# Tuning a minibinder against cyclic pyranopterin monophosphate synthase

The target was cyclic pyranopterin monophosphate synthase from Geotalea uraniireducens, an enzyme of molybdenum cofactor biosynthesis.

Target sequence: MSFNHFDEQGQAIMVDVSGKEPTLRTARAQAVVRLRPETLQAILDGRMTKGDVLGVARLAGIAAAKKTPELIPLSHPLAIHHAAVEFATDPETGEIAVTATVRAFERTGVEMEAMVSASVAALTVYDMCKGSDKGITIGQVALLYKEGGKSGVYRREEER

Its binding site comprised a loop and the following helix, where nonpolar residues lay between positively charged ones. The binder had 64 residues and three helices.

Starting sequence: MSRFTKEDMDSLMSFIKEVPFDIDDLEEFLESVERFLKNNPDEENRAVYSEFRSRLKEYIRENR

Here is the predicted structure of the unmutated complex.
Amino acid sequence: MSFNHFDEQGQAIMVDVSGKEPTLRTARAQAVVRLRPETLQAILDGRMTKGDVLGVARLAGIAAAKKTPELIPLSHPLAIHHAAVEFATDPETGEIAVTATVRAFERTGVEMEAMVSASVAALTVYDMCKGSDKGITIGQVALLYKEGGKSGVYRREEER
Amino acid sequence: MSRFTKEDMDSLMSFIKEVPFDIDDLEEFLESVERFLKNNPDEENRAVYSEFRSRLKEYIRENR
Repeated sequence: MSFNHFDEQGQAIMVDVSGKEPTLRTARAQAVVRLRPETLQAILDGRMTKGDVLGVARLAGIAAAKKTPELIPLSHPLAIHHAAVEFATDPETGEIAVTATVRAFERTGVEMEAMVSASVAALTVYDMCKGSDKGITIGQVALLYKEGGKSGVYRREEER
Repeated sequence: MSRFTKEDMDSLMSFIKEVPFDIDDLEEFLESVERFLKNNPDEENRAVYSEFRSRLKEYIRENR
């Protein structure tokens, strides 16, 4: 009999190590920002007087992924291995799709880190442009993809 | 009117230092800053943002 723990009565117990094991976890989330087409064109042309809107928003999203347990009270601290923020723009509609991808080697998924990252990056676009465009909206924030958990791969099919 | 100010530069540098970021992410940001400077015609805006680029570049060098 092999024991690595004892109960309050001194009786040997087997520590249950059959719980979840760390796996490589990936999650991708998207937030959609709608601006006037003129505002988006100014961003793309480097004409925004507050500076490099998408560059700063990218940093804010990366930071937010790392700071998620400080913002979401029941989220556990995680060691983020990778956080990336990307932008897809449609100058005709004024839409920016903000996509955050987060990876970690952990016992829990990283969907909250991805969701918070995309959201904060979108809010940073709003903040830097609100002086020029008062009608900016942040629309759908959604999980697009996750993998590495016991339930397998999740992929949002409706966003194609 | 709503330009990138010296106060904005100080705040952004403080944010970068507090996070802190992987150097590769900061190097990608530096490339983005350099593209912004190349495209921006406003002389006053370029001057403050050019100082920001210099401070960012030095920070990256010191933390490589």

All structures and binding effects here were model predictions, and experiments might show something different. Each design was built on the best one so far, called the incumbent.

## Design 1

R3->Y replaced an arginine in the binder's N-terminal loop that only grazed target T49 and K50. The variant was a keeper, predicted to bind slightly better, and became the incumbent. Y3 rested against target T49, as did binder M1. The ring probably offered threonine a better packing surface than flexible arginine had.

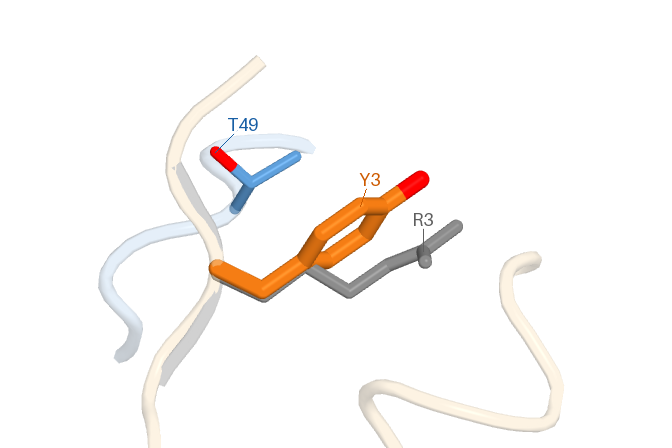
R3->Y beside target T49, with the old side chain gray, the new one orange and the target blue. In every panel, a dashed line is a polar contact in that particular model; the discussion ignores those that don't recur across predictions.

## Design 2

S2->D, F29->T and Y49->M came together. Binder S2 had a backbone hydrogen bond with target T49, F29 covered target G55, V56 and L59, and Y49 lay against target G51 and D52, bonding to the latter's backbone. The set was evaluated for binding, and the computed call was unfavorable.

D2 gained a salt bridge to target K50, but T29 reached only L59 and M49 scarcely met the target. Losing two aromatic rings likely outweighed the new charge pair.

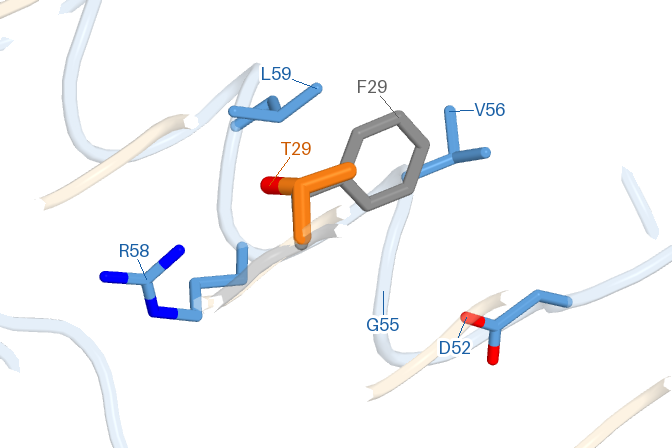
F29->T with target G55, V56 and L59.

## Design 3

S2->D, F29->A and Y49->M altered the same three contact points. The binder with these replacements was predicted to underperform the incumbent. A29 retained only target L59, and M49 again made little contact, reinforcing the inference that one or both rings mattered.

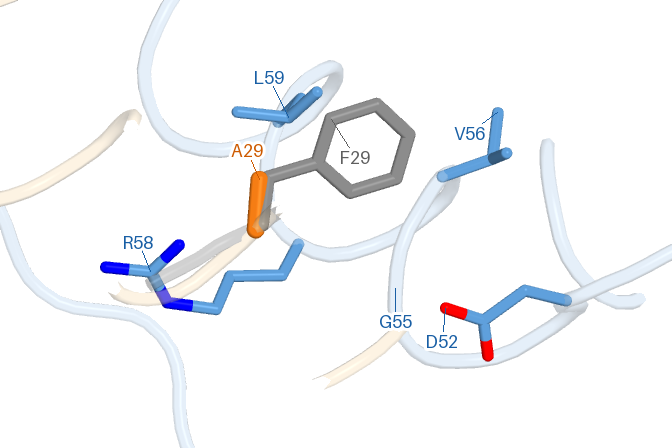
F29->A with target G55, V56 and L59.

## Design 4

Y3->Q exchanged the tyrosine resting on target T49. In the model, it made a slightly looser binder than the incumbent. Like the original arginine, glutamine merely brushed target T49 and K50, suggesting that a ring suited this spot better than a flexible polar chain.

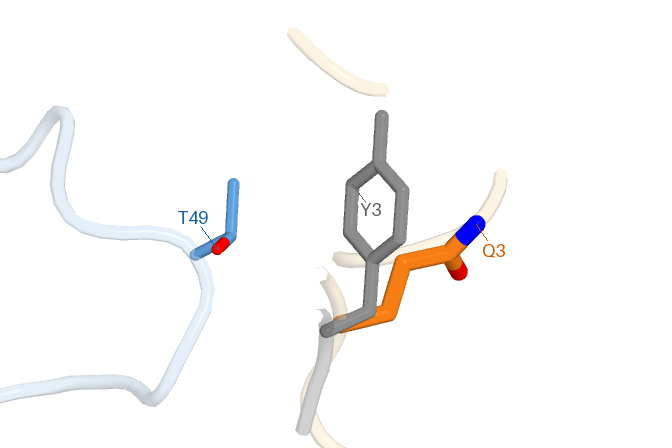
Y3->Q beside target T49.

## Design 5

F15->L, S32->N and N40->D changed residues that had, respectively, touched target A63, hydrogen-bonded to D52 and bonded to the G46 backbone. Predicted affinity turned out lower.

L15 still reached target A63, but N32 and D40 lost their hydrogen bonds. Unlike asparagine, an aspartate side chain cannot donate to a backbone carbonyl, which may have contributed, though no replacement was isolated.

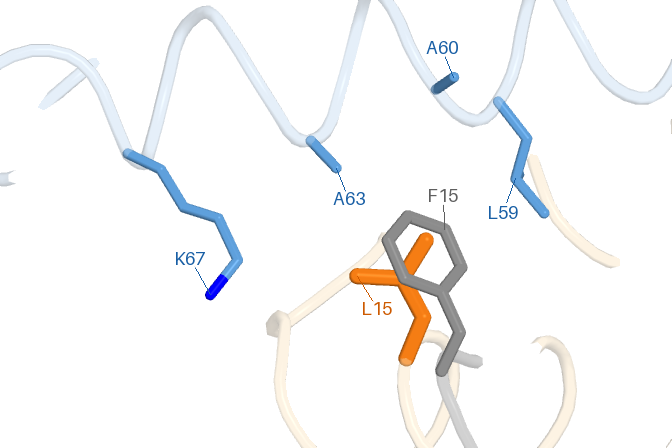
F15->L with target L59, A60, A63 and K67.

## Design 6

F4->Q, F29->Q and Y49->R replaced three aromatics. F4 had paired its backbone with target T49 and leaned on K50, while F29 covered the target helix and Y49 the target loop. Scoring suggested poorer predicted binding.

Q4 had no stable contact, Q29 missed target V56, and R49 bonded instead to the backbone of target M48 and T49. Flexible polar chains apparently substituted poorly for flat rings.

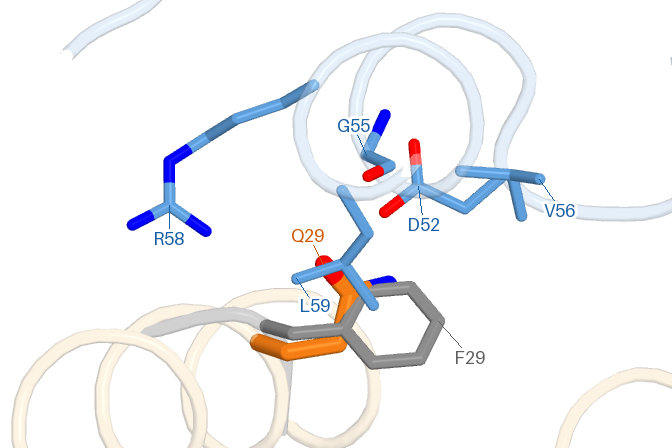
F29->Q with target G55, V56 and L59.

## Design 7

E28->W replaced a glutamate in the binder's second helix that formed a salt bridge with target R58. The variant was dropped, with slightly worse computed binding. Tryptophan lay against target G55 and R58, but the added packing probably fell short of repaying the lost charge pair.

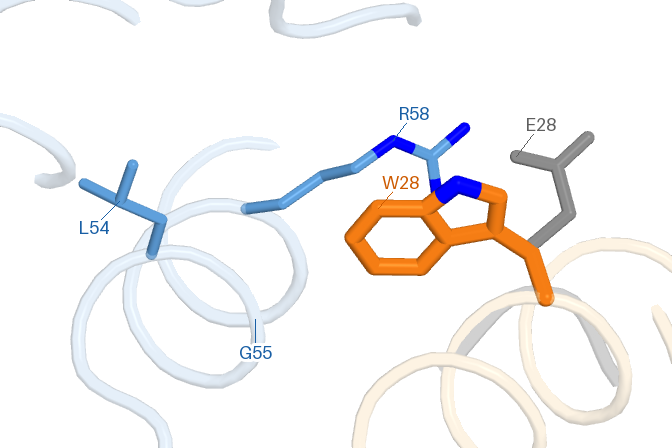
E28->W with target L54, G55 and R58.

## Design 8

F15->L, F21->T and N40->T were combined. F21, in the loop after the binder's first helix, had covered target L59, I62 and A63. F15 had touched target A63, and N40 had bonded to target G46. On evaluation, the predicted effect was strongly unfavorable.

L15 kept its contact, but T21 and T40 hardly reached the target, and binder D25 lost its salt bridge to target R58. Uncovering the nonpolar patch was a plausible cause.

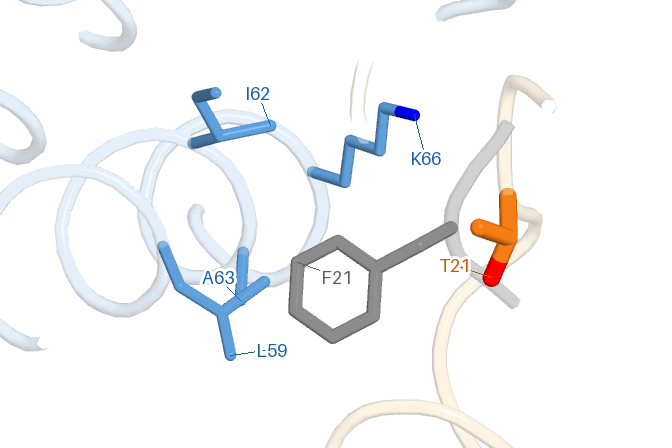
F21->T with target L59, I62, A63 and K66.

## Design 9

S2->N, N39->K and D42->N came next. S2 had bonded to target T49, N39 had skimmed target D45 and G46, and D42 had no lasting contact. This binder was predicted to outbind the incumbent and took its place, carrying all three replacements forward.

N2 kept the backbone bond, and N42 remained free of the target. K39, in the second helix, bonded to the target L44 backbone and lay against D45. Lysine's reach and positive charge may have helped beside that acidic residue, although credit belonged to the set.

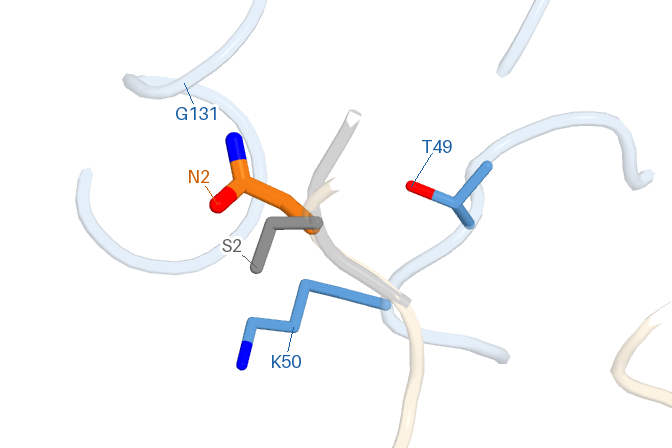
S2->N with target T49, K50 and G131.

## Design 10

N40->Q lengthened a loop residue that bonded to the backbone of target D45 and G46. The modelled binder was neither tighter nor looser, so the incumbent stayed. Q40 bonded only to target G46, while binder P41 gained contact with target R47, apparently an even trade.

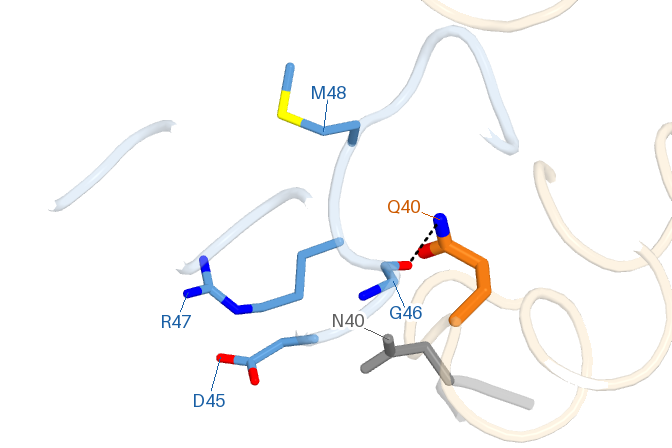
N40->Q with target D45, G46, R47 and M48.

## Design 11

M1->S, V19->E and F29->A changed a terminal residue without stable contacts, a valine touching target A63, and the ring over target G55, V56 and L59. Predicted affinity turned out far lower. The binder could not be placed reliably, so contacts offered no explanation, though every earlier design lacking F29 had also fared worse.

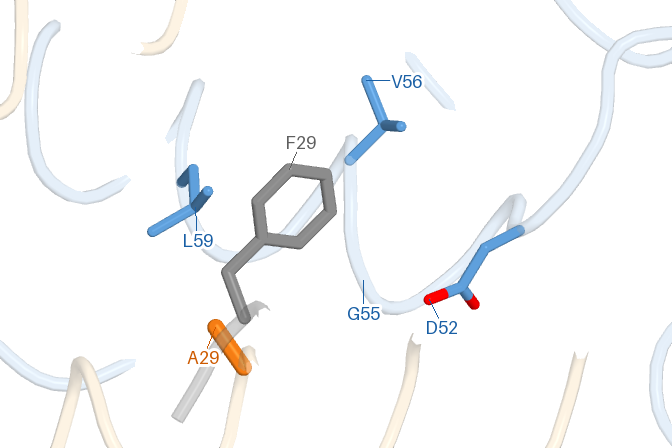
F29->A with target D52, G55, V56 and L59.

## Design 12

V19->E, N40->Q and N45->V changed the valine on target A63, the amide bonded to target D45 and G46, and a third-helix residue grazing target T49. Scoring suggested better predicted binding, and all three entered the new incumbent.

E19 kept contact with target A63 and added a salt bridge to K67. Q40 bonded to the backbone of target G46 and M48, and V45 settled against target T49. Since N40->Q alone had been neutral, the gain likely came from the other replacements or the combination. E19's presence here also pointed suspicion toward F29->A in design 11.

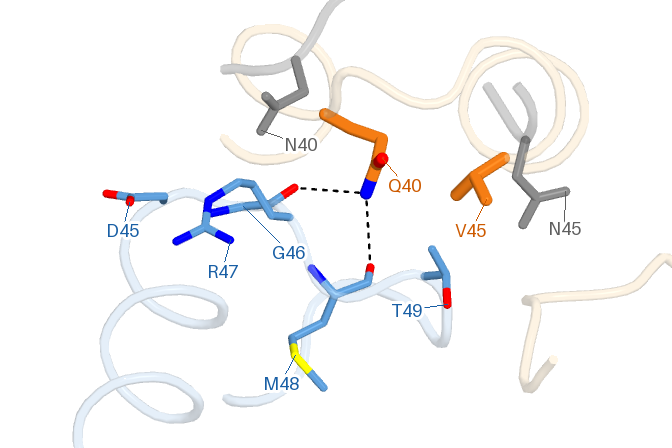
N40->Q and N45->V with target residues D45 through T49.

## Design 13

N2->S, Y3->S and V45->Q altered three residues contacting target T49, with N2 also holding target K50. The variant was dropped, predicted to bind far worse.

S2 bonded to target T49 but released K50, while S3 and Q45 made only glancing contact. Loosening several holds on one loop probably explained why the loss exceeded that from replacing Y3 alone.

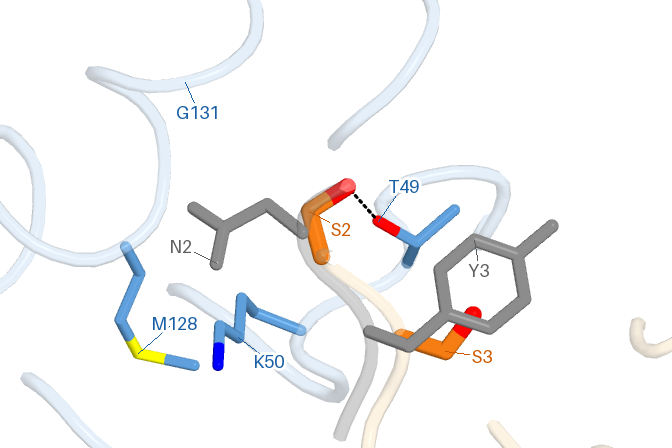
N2->S and Y3->S with target T49, K50, M128 and G131.

## Design 14

V48->G removed a third-helix side chain with no persistent target contact. Its effect on binding was evaluated, and the computed call was neutral, leaving the incumbent in place. Glycine made no stable contact either, consistent with a position outside the interface.

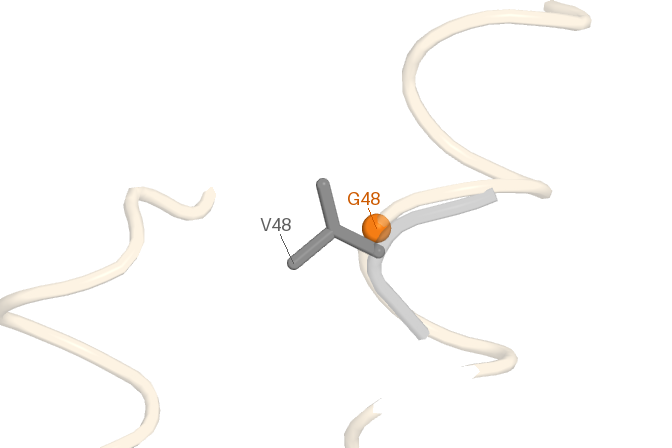
V48->G, with no target residue near enough to draw.

## Design 15

F21->V, F36->N and Y49->I replaced the ring over target L59, I62 and A63 and two rings that together covered target G46, G51 and D52. This binder was predicted to underperform the incumbent by a wide margin.

V21 lost target I62, N36 kept only target D52, and I49 just brushed target G51. Smaller side chains probably could not cover these surfaces, including the backbone left exposed by the glycines.

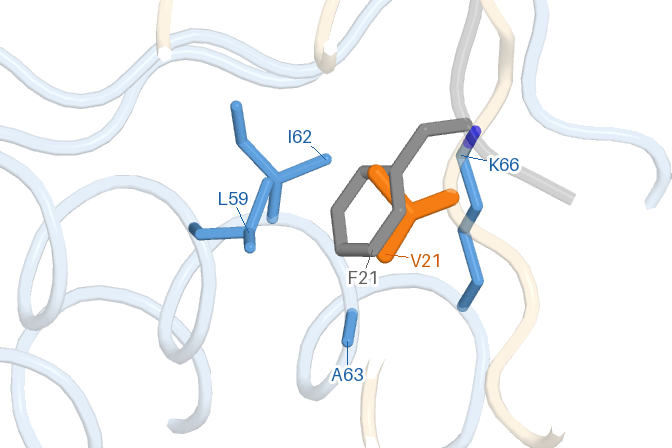
F21->V with target L59, I62, A63 and K66.

## The final design and what the target favored

Design 12 was the overall best, with a confidently modelled interface and far better predicted binding than the start. It carried S2->N, R3->Y, V19->E, N39->K, N40->Q, D42->N and N45->V.

Final sequence: MNYFTKEDMDSLMSFIKEEPFDIDDLEEFLESVERFLKKQPNEEVRAVYSEFRSRLKEYIRENR

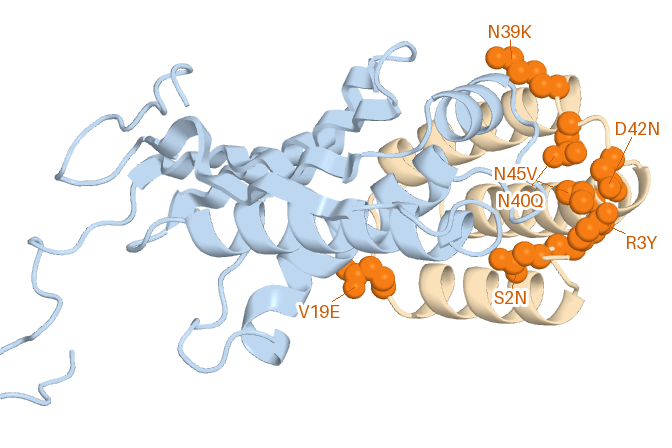
The final complex, with the target pale blue, the binder pale orange and the changed side chains as orange spheres.

The predictions favored an aromatic center: binder F15, F21 and F29 on the target helix around L59, and binder F36 and Y49 over target G51 and D52. Around it they favored acidic side chains, pairing binder D8 with target K50, D25 and E28 with target R58, and E19 with target K67.

Along the target loop, the preferred binder combined packing from Y3, F4 and V45 with hydrogen bonds from N2, S32, K39 and Q40. The predictions argued against making the central rings small or polar, trading the E28 salt bridge for bulk, or loosening the hold on target T49 and K50. Most replacements came in groups, so the evidence for these patterns was firmer than for any single residue.